# Minibinder mutants against a bacterial ACT domain-containing protein

A phenylalanine on one of the target's strands, covered by three aromatic side chains of the binder, was the most distinctive residue of this site. The target was a bacterial ACT domain-containing protein, possibly just one domain of it, and the binder was an 86-residue minibinder. All structures and effects described here came from computation, and none was measured by experiment.

Target sequence: MTIKQLSVFLENKTGRINDVAKTLAKYDINMHAFSMAESTDFGILRLIVSDVDKAVEVLRAENFAVMLTDVVCISCPNVAGSLSAILECLAVEQIFIEYMYAFAQGDTANVVIRPNDLKKCVQVLEKCQCDILNKNNL

Starting binder: GKEHVDLKKEPGFSNEELVFAALYFLRQEAKQPKPNPKLVEELINAAAFYALATIEPLEVLDNLTKQIPVKDSWVEEIRKRIKERQ

Here is the predicted structure of the unmutated complex.
Amino acid sequence: MTIKQLSVFLENKTGRINDVAKTLAKYDINMHAFSMAESTDFGILRLIVSDVDKAVEVLRAENFAVMLTDVVCISCPNVAGSLSAILECLAVEQIFIEYMYAFAQGDTANVVIRPNDLKKCVQVLEKCQCDILNKNNL
Amino acid sequence: GKEHVDLKKEPGFSNEELVFAALYFLRQEAKQPKPNPKLVEELINAAAFYALATIEPLEVLDNLTKQIPVKDSWVEEIRKRIKERQ
């Protein structure tokens, strides 16, 4: 099972990330996690939010270009070795991770993974008995 | 308007994200009174190139064009170049 990541296109302008955050806050949309990738001419802000359909609606109304991306989110205990065991499982099956990021939720770490092969990644994680989150858990 | 957009693969971007960026700049170029044909050509090529680097290039293009509107003739040219190189 996968969850939706919201990706927001940002031209390199001062304050654009703050504008996204203010818009989400105005509509009571929680931002659970984020990751930013930048180049000279633009950036992409990756978001895990509490209400993705509403976030798309309100951000597009503010003239942001947005896309939805399917990602895998796993919950692992916040203890040494937990993440490396999961990554080793993916590496054995030759899953390429295009990017990943994490956020804490109580005593667990939630890890967002965008692999090159989403379906295979989910199958491998199920075989490894990883705790895969769905959008009902966020 | 812009004469160039740097879409070189940087370590932090996915191929899908670079297709998204190319489509974004195509949309912006369509808003110009006189679109720069060299820039349009470069962006079409970049979109096709990065889509082909994904497992499902046409699915990536179709999903993204539903989410960011781009001039139909430019989308069809991207689709054509993907099909020619599969």
């Amino acid at each position: 099972m996968t969850i939706k990541q919201l990706s927001v296109f940002l031209e390199n302008k001062t304050g654009r990330i703050n504008d996204v955050a203010k818009t989400l806050a105005k509509y009571d949309i929680n931002m659970h996690a984020f990751s930013m990738a930048e180049s000279t001419d633009f950036g992409i802000l990756r978001l895990i939010v509490s209400d993705v359909d509403k976030a798309v609606e309100v951000l597009r109304a503010e003239n942001f270009a947005v896309m939805l991306t399917d990602v895998v989110c796993i919950s692992c205990p916040n203890v040494a070795g937990s993440l490396s065991a999961i990554l080793e499982c993916l590496a054995v099956e030759q899953i390429f991770i295009e990017y990943m990021y994490a956020f804490a939720q109580g005593d667990t770490a939630n890890v967002v993974i965008r692999p090159n092969d989403l379906k295979k990644c989910v199958q491998v994680l199920e075989k490894c008995q990883c705790d895969i989150l769905n959008k009902n858990n966020l | 308007g812009k004469e160039h957009v740097d879409l070189k693969k940087e370590p932090g971007f996915s191929n899908e994200e670079l297709v998204f960026a190319a489509l974004y700049f195509l949309r912006q170029e369509a808003k110009q009174p006189k679109p720069n044909p060299k820039l349009v050509e470069e962006l079409i090529n970049a979109a096709a190139f990065y889509a082909l680097a994904t497992i499902e290039p046409l699915e990536v293009l179709d999903n993204l064009t539903k989410q960011i509107p781009v001039k139909d003739s430019w989308v069809e040219e991207i689709r054509k170049r993907i099909k020619e190189r599969q």

In the starting model, binder F20, Y24 and F25 on helix 1 surrounded that phenylalanine, target F9. On the same helix, binder E16 and E17 formed salt bridges with target R114 and R46, respectively. Binder F13 reached from the preceding loop toward target F42 and I44, and helix 3 touched target M67. Each mutant was built on the running best and compared with it.

Mutant 1. The mutation here was E17R, and it was predicted to hurt binding badly. Binder E17 had rested against target I44 while pairing with target R46. The mutant could not be placed on the target with confidence, so its contacts were unknown. Arginine would remove the salt bridge and bring a second positive charge up to R46, the likely cause of the loss. The starting design remained the running best.

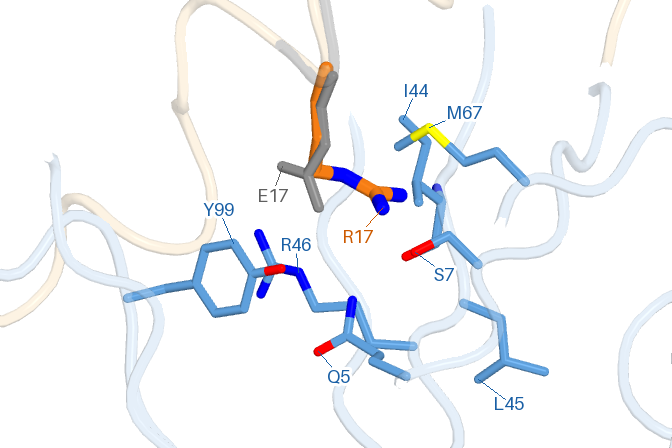
E17R laid onto the earlier design's pose near target I44, R46 and M67, with the old side chain gray, the new one orange and target residues blue. Each close-up shows one of several predicted models, with close polar atoms joined by dashes; only those that persist from model to model count as bonds in the text.

Mutant 2. With Y24W present, the predicted hold on the target stayed about the same. The tyrosine on helix 1 had touched target F9, E11 and A65 and hydrogen-bonded to E11. Tryptophan still covered F9 and E11 but lost the hydrogen bond and A65. New contacts elsewhere, including a salt bridge from binder K2 to target D41, may have compensated. The mutation was not kept.

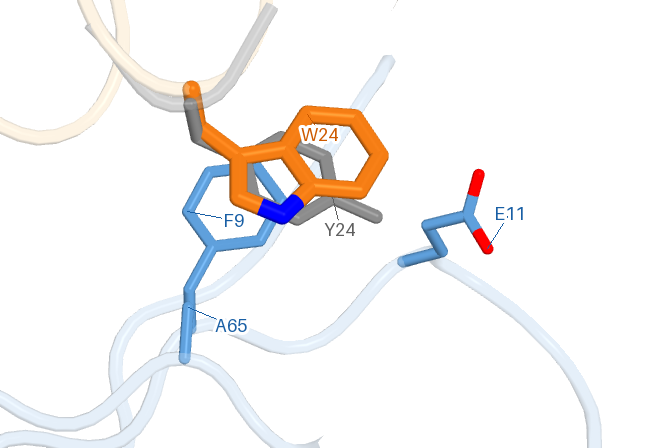
Y24W beside target F9, E11 and A65.

Mutant 3. After E17I, the modelled binder held the target far more loosely than the running best did. Isoleucine still lay against target I44 and also reached target M67, but it could not pair with target R46. Extra hydrogen bonds from the binder's N-terminal loop to target S39 and T40 did not rescue it. Together with E17R, this suggested that position 17 needed a negative charge, for which hydrophobic contact was no substitute. E17I was dropped.

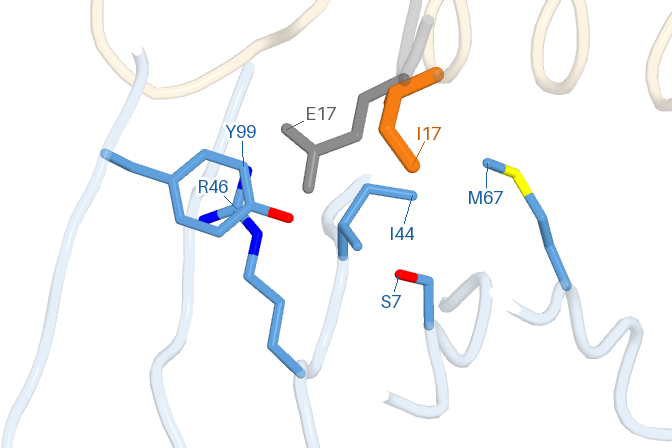
E17I among target I44, R46 and M67.

Mutant 4. L7D, E16D and I55N came together, and their predicted consequence for complex formation was a loss. In the N-terminal loop, D7 gave up the leucine's contact with target F42, and neighbouring binder D6 lost its backbone hydrogen bond to target D41. Binder D16 kept the bridge to target R114 but sat near the like charge of target E98. In a later loop, N55 exchanged contact with target D117 for a hydrogen bond to the backbone of target N116. Lost hydrophobic cover and charge repulsion were both plausible causes, and none of the three mutations was retained.

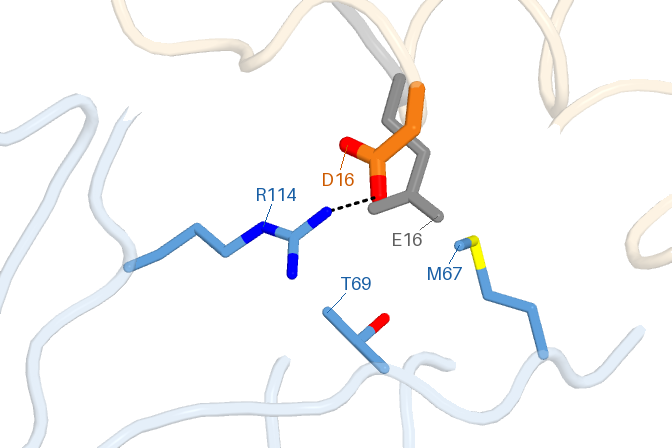
E16D near target M67, T69 and R114.

Mutant 5. Next came V5Y, which left predicted binding essentially unchanged. The valine, in the N-terminal loop, had only grazed target D41. The larger tyrosine lay against that residue, and binder K2 formed a salt bridge with it. Added contact at this edge of the site apparently counted for little, and V5 stayed.

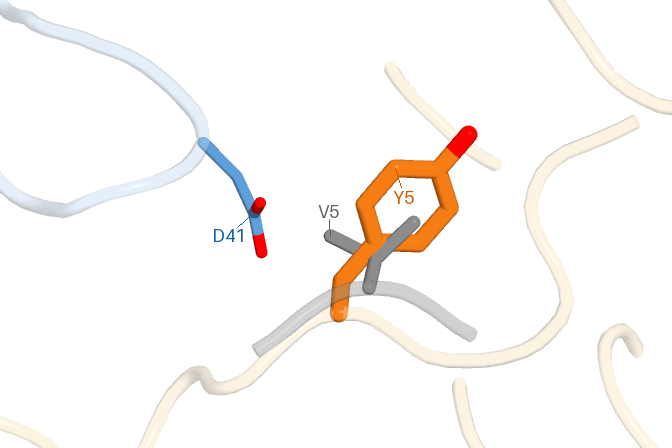
V5Y next to target D41.

Mutant 6. With E17D in place, the computed hold on the target tightened. Aspartate kept both of the glutamate's interactions, the contact with target I44 and the salt bridge to target R46. Nearby, binder E16 now touched target M67, and binder F20 reached target S7. Being one methylene shorter, aspartate may have let helix 1 settle closer while preserving the charge that arginine and isoleucine had lacked. This mutant became the running best.

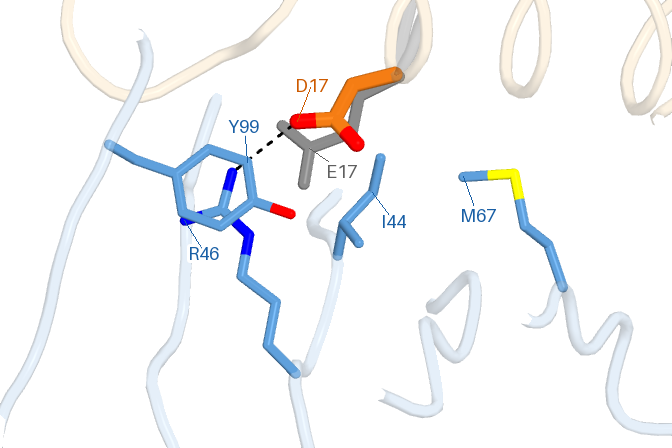
E17D with target I44, R46, M67 and Y99.

Mutant 7. After E16R, F20D and R27Y, all on helix 1, the binder was predicted to hold on more loosely than the running best. Binder R16 reached target T69 and the backbone of target L68, but it faced target R114 with a like charge where a salt bridge had been. Binder F20 had spanned target S7, F9, A65, V66 and M67, whereas aspartate touched only F9 and M67. Binder Y27 lost the arginine's faint contact with target A65. Either the reversed charge or the acid on a hydrophobic patch could have explained the decline, and the set was discarded.

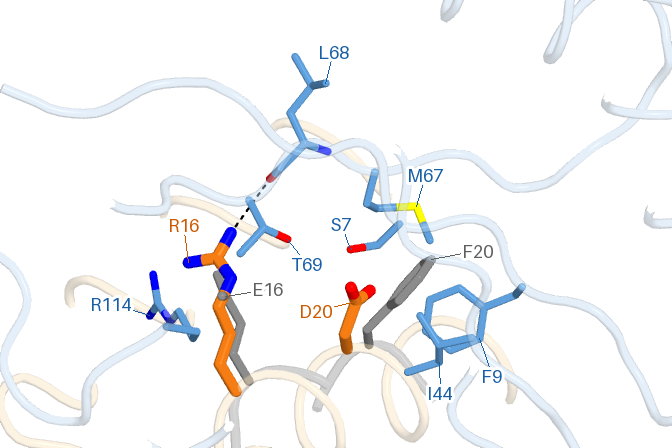
F20D and E16R near target F9, M67, L68 and R114.

Mutant 8. E16L, L18F and F25W were combined, and the predicted consequence for binding was little or no difference. Binder L16 gave up the bridge to target R114 but lay against target M67 and T69. Binder F18 made fuller contact with target F42 than the leucine had, while W25 lost F42 and kept target F9 and E11. Gains and losses along helix 1 may have cancelled. The R114 bridge thus looked replaceable, at least in this company. The running best did not change.

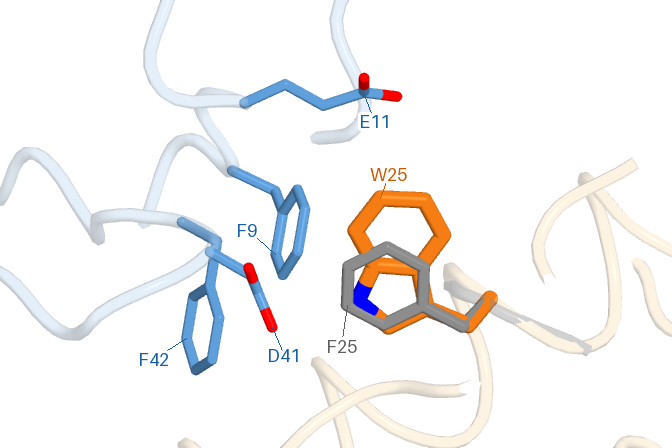
F25W beside target F9, E11, D41 and F42.

Mutant 9. This mutant carried F25Y, E42D and I55V, which together had no clear effect on predicted binding. Binder F25 had touched target F9, E11 and F42, and tyrosine retained only F9. Binder position 42, on helix 2, made no lasting contact with either acid, and V55 met target D117 as isoleucine had. The wider reach of F25 therefore seemed dispensable. The set was not adopted.

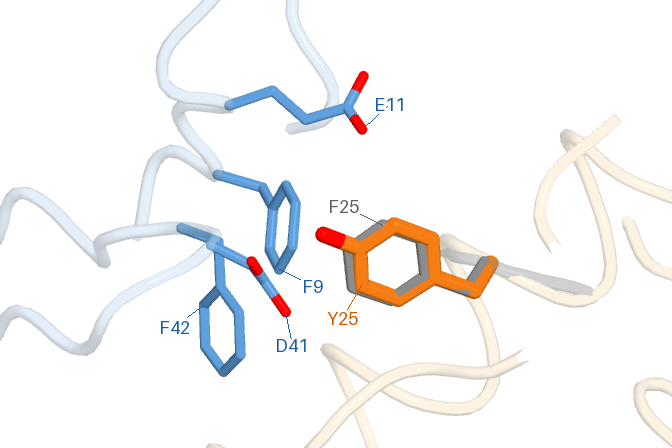
F25Y with target F9, E11, D41 and F42.

Mutant 10. With E16A, F20R and Y24H present, the predicted hold loosened sharply, and no reliable bound arrangement emerged. Alanine could not form the bridge to target R114, arginine put a charge where binder F20 had covered target F9 and M67, and histidine replaced the tyrosine that had hydrogen-bonded to target E11. Since mutant 8 had tolerated losing the bridge, disruption of the aromatic pair seemed the likelier cause, although the effects were not separated. All three were dropped.

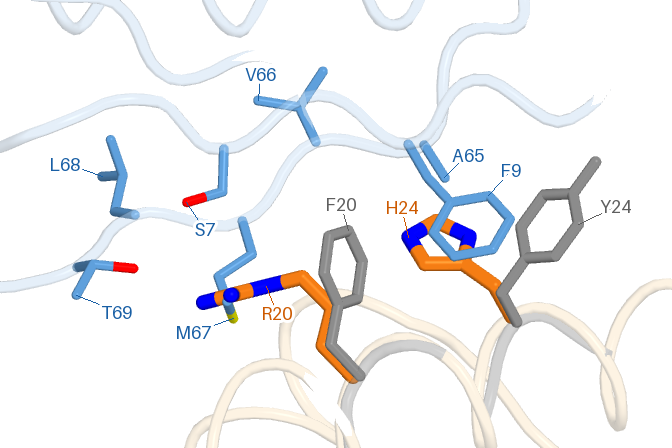
F20R and Y24H laid onto the earlier design's pose near target F9, A65, V66 and M67.

Mutant 11. After I55V alone, the modelled binder held on about as tightly as the running best did. Both branched side chains rested against target D117 from the same loop, so the extra carbon of isoleucine appeared to add little. The mutation was not carried forward from this mutant.

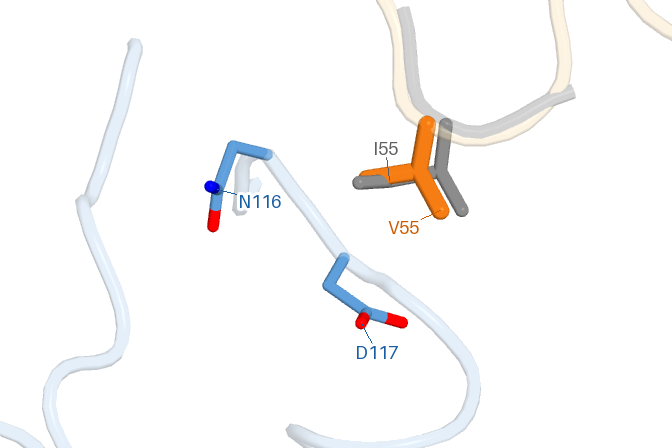
I55V beside target N116 and D117.

Mutant 12. L23F, F25Y and I55V were made together, and their predicted consequence for complex formation was a gain. Position 23 on helix 1 had no stable target contact before or after. Binder Y25 again touched only target F9, and V55 stayed on target D117. The new contacts arose elsewhere: binder F20 extended to target V8 and I44, and binder N63 hydrogen-bonded to the backbone of target L68. The neutral results of mutants 9 and 11 hinted that L23F mattered, perhaps by adjusting how the helices sat, but it was never tested alone. All three mutations entered the new running best.

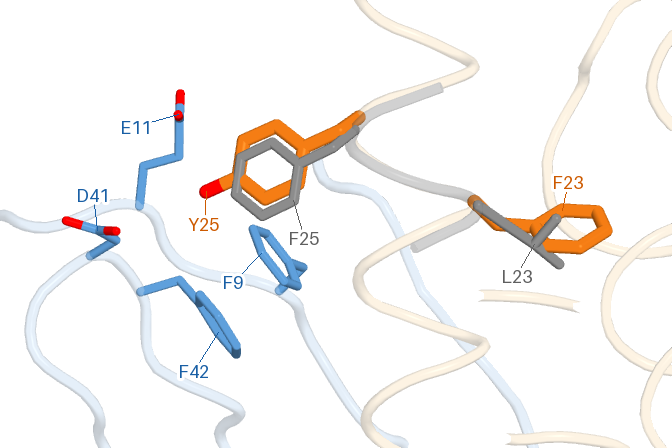
F25Y and L23F, with target F9, E11, D41 and F42 drawn.

Mutant 13. The mutations E10R, E42D and K71N made no real difference to predicted binding. Binder E10 had only brushed target E38 and S39, whereas arginine lay against S39 and hydrogen-bonded to it and to target T40. Binder positions 42 and 71 stayed out of steady contact. Hydrogen bonds at an exposed rim compete with water, which may be why these brought no benefit. None of the mutations was kept.

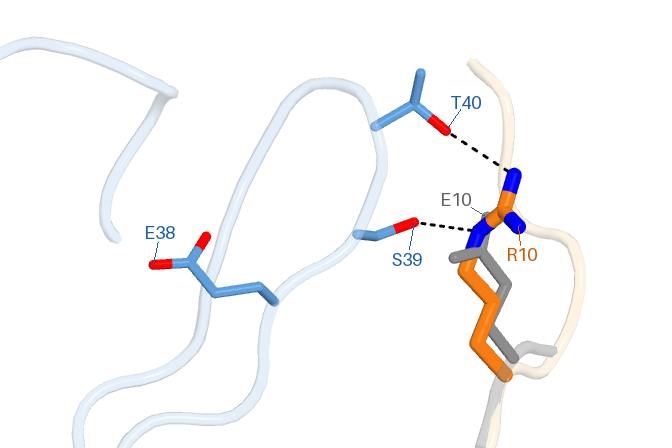
E10R near target E38, S39 and T40.

Mutant 14. With L64G present, the computed hold on the target loosened. The leucine on helix 3 had rested on target M67, and glycine left no side chain to do so. Binder F20 also lost its contacts with target V8 and I44, and new hydrogen bonds to target S39 and R60 did not make up the deficit. The leucine probably both covered the methionine and supported the packing around F20, and glycine may also have weakened the helix. L64 was retained.

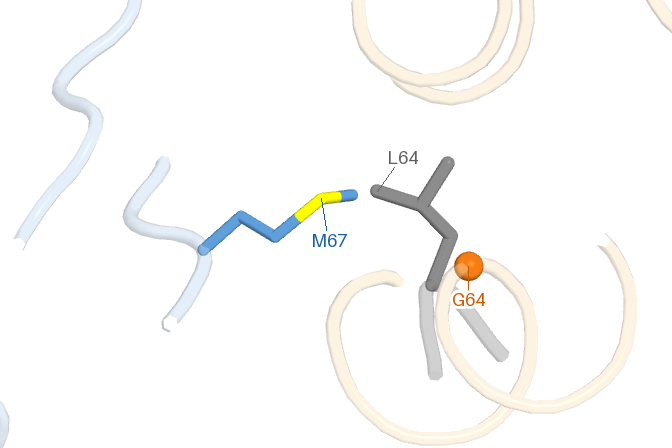
L64G next to target M67.

Mutant 15. After Q32K, K34N and A46K, the binder's predicted grip was about as tight as that of the running best. The first two positions lay in a loop and the third on helix 2, and none engaged the target before or after. Binder Q67 gained a hydrogen bond to target R60 and lost some contact with target L68. The result was as expected for positions away from the interface, and the running best stood.

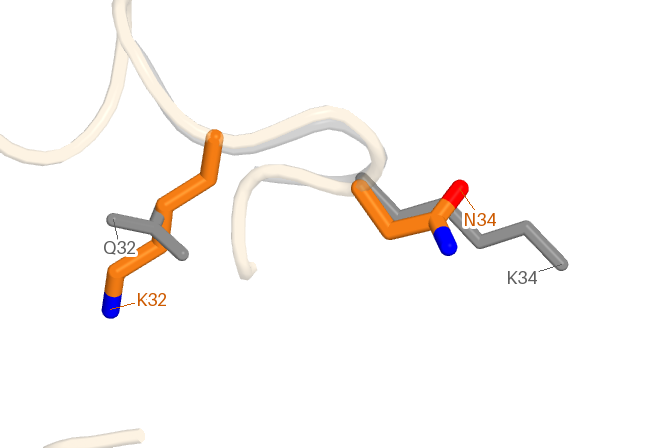
Q32K and K34N, with no target residue close enough to be drawn.

Mutant 16. L7R, F13Y and L64F were introduced together, and the predicted consequence for binding was a large loss. Binder R7 lost the leucine's contact with target F42. Binder Y13 kept the phenylalanine's neighbours and added hydrogen bonds to target S39 and the backbone of target F42. Binder F64 still touched target M67, although binder E16 no longer did. The contacts did not readily explain so large a drop. A charge at position 7 had also featured in mutant 4, but the cost of burying a hydroxyl at 13 or crowding at 64 could equally have contributed. The set was discarded.

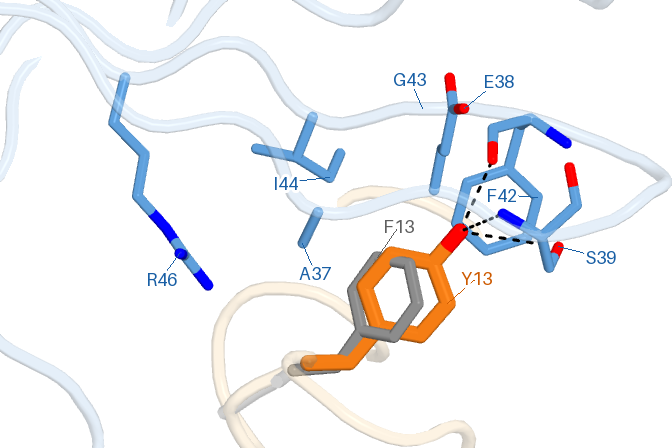
F13Y among target A37, E38, S39, F42 and I44.

The best design overall was mutant 12, which carried E17D, L23F, F25Y and I55V. It was predicted to bind far better than the starting design, and its interface was modelled with confidence.

Final binder: GKEHVDLKKEPGFSNEDLVFAAFYYLRQEAKQPKPNPKLVEELINAAAFYALATVEPLEVLDNLTKQIPVKDSWVEEIRKRIKERQ

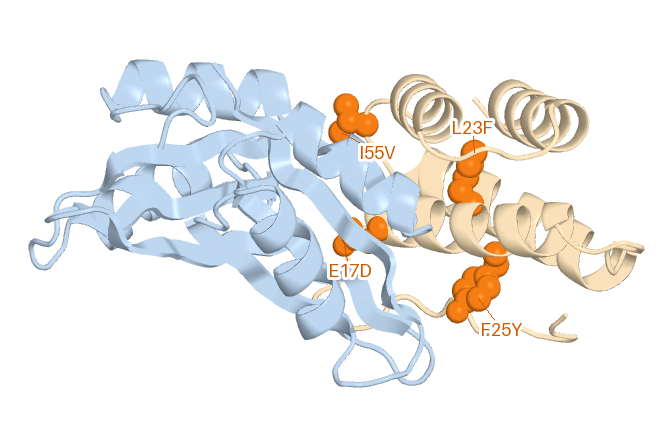
The whole final complex, with the target pale blue, the binder pale orange and the side chains that differ from the start as orange spheres.

Above all, the predictions favored an acid at binder position 17 facing target R46, with aspartate ahead of glutamate. They also favored aromatic cover over the target's strands. Binder F20 spanned the patch from target F9 to M67, Y24 lay on F9 and hydrogen-bonded to target E11, and F13 sat against target F42 and I44. Position 24 tolerated tryptophan, and position 25 accepted any of the three large aromatics. Leucines at binder 7 and 64 supplied hydrophobic contact with target F42 and M67. Glutamate at 16 suited target R114 but seemed less essential, and F23, though out of contact with the target, belonged to the favored combination.

The predictions disfavored arginine or isoleucine at 17 and glycine at 64. Charged residues at 7 or 20 appeared only in weaker mutants, always alongside other changes. Extra contacts at the rim, near target S39 to D41, brought no predicted gain, nor did changes at the surface positions away from the site.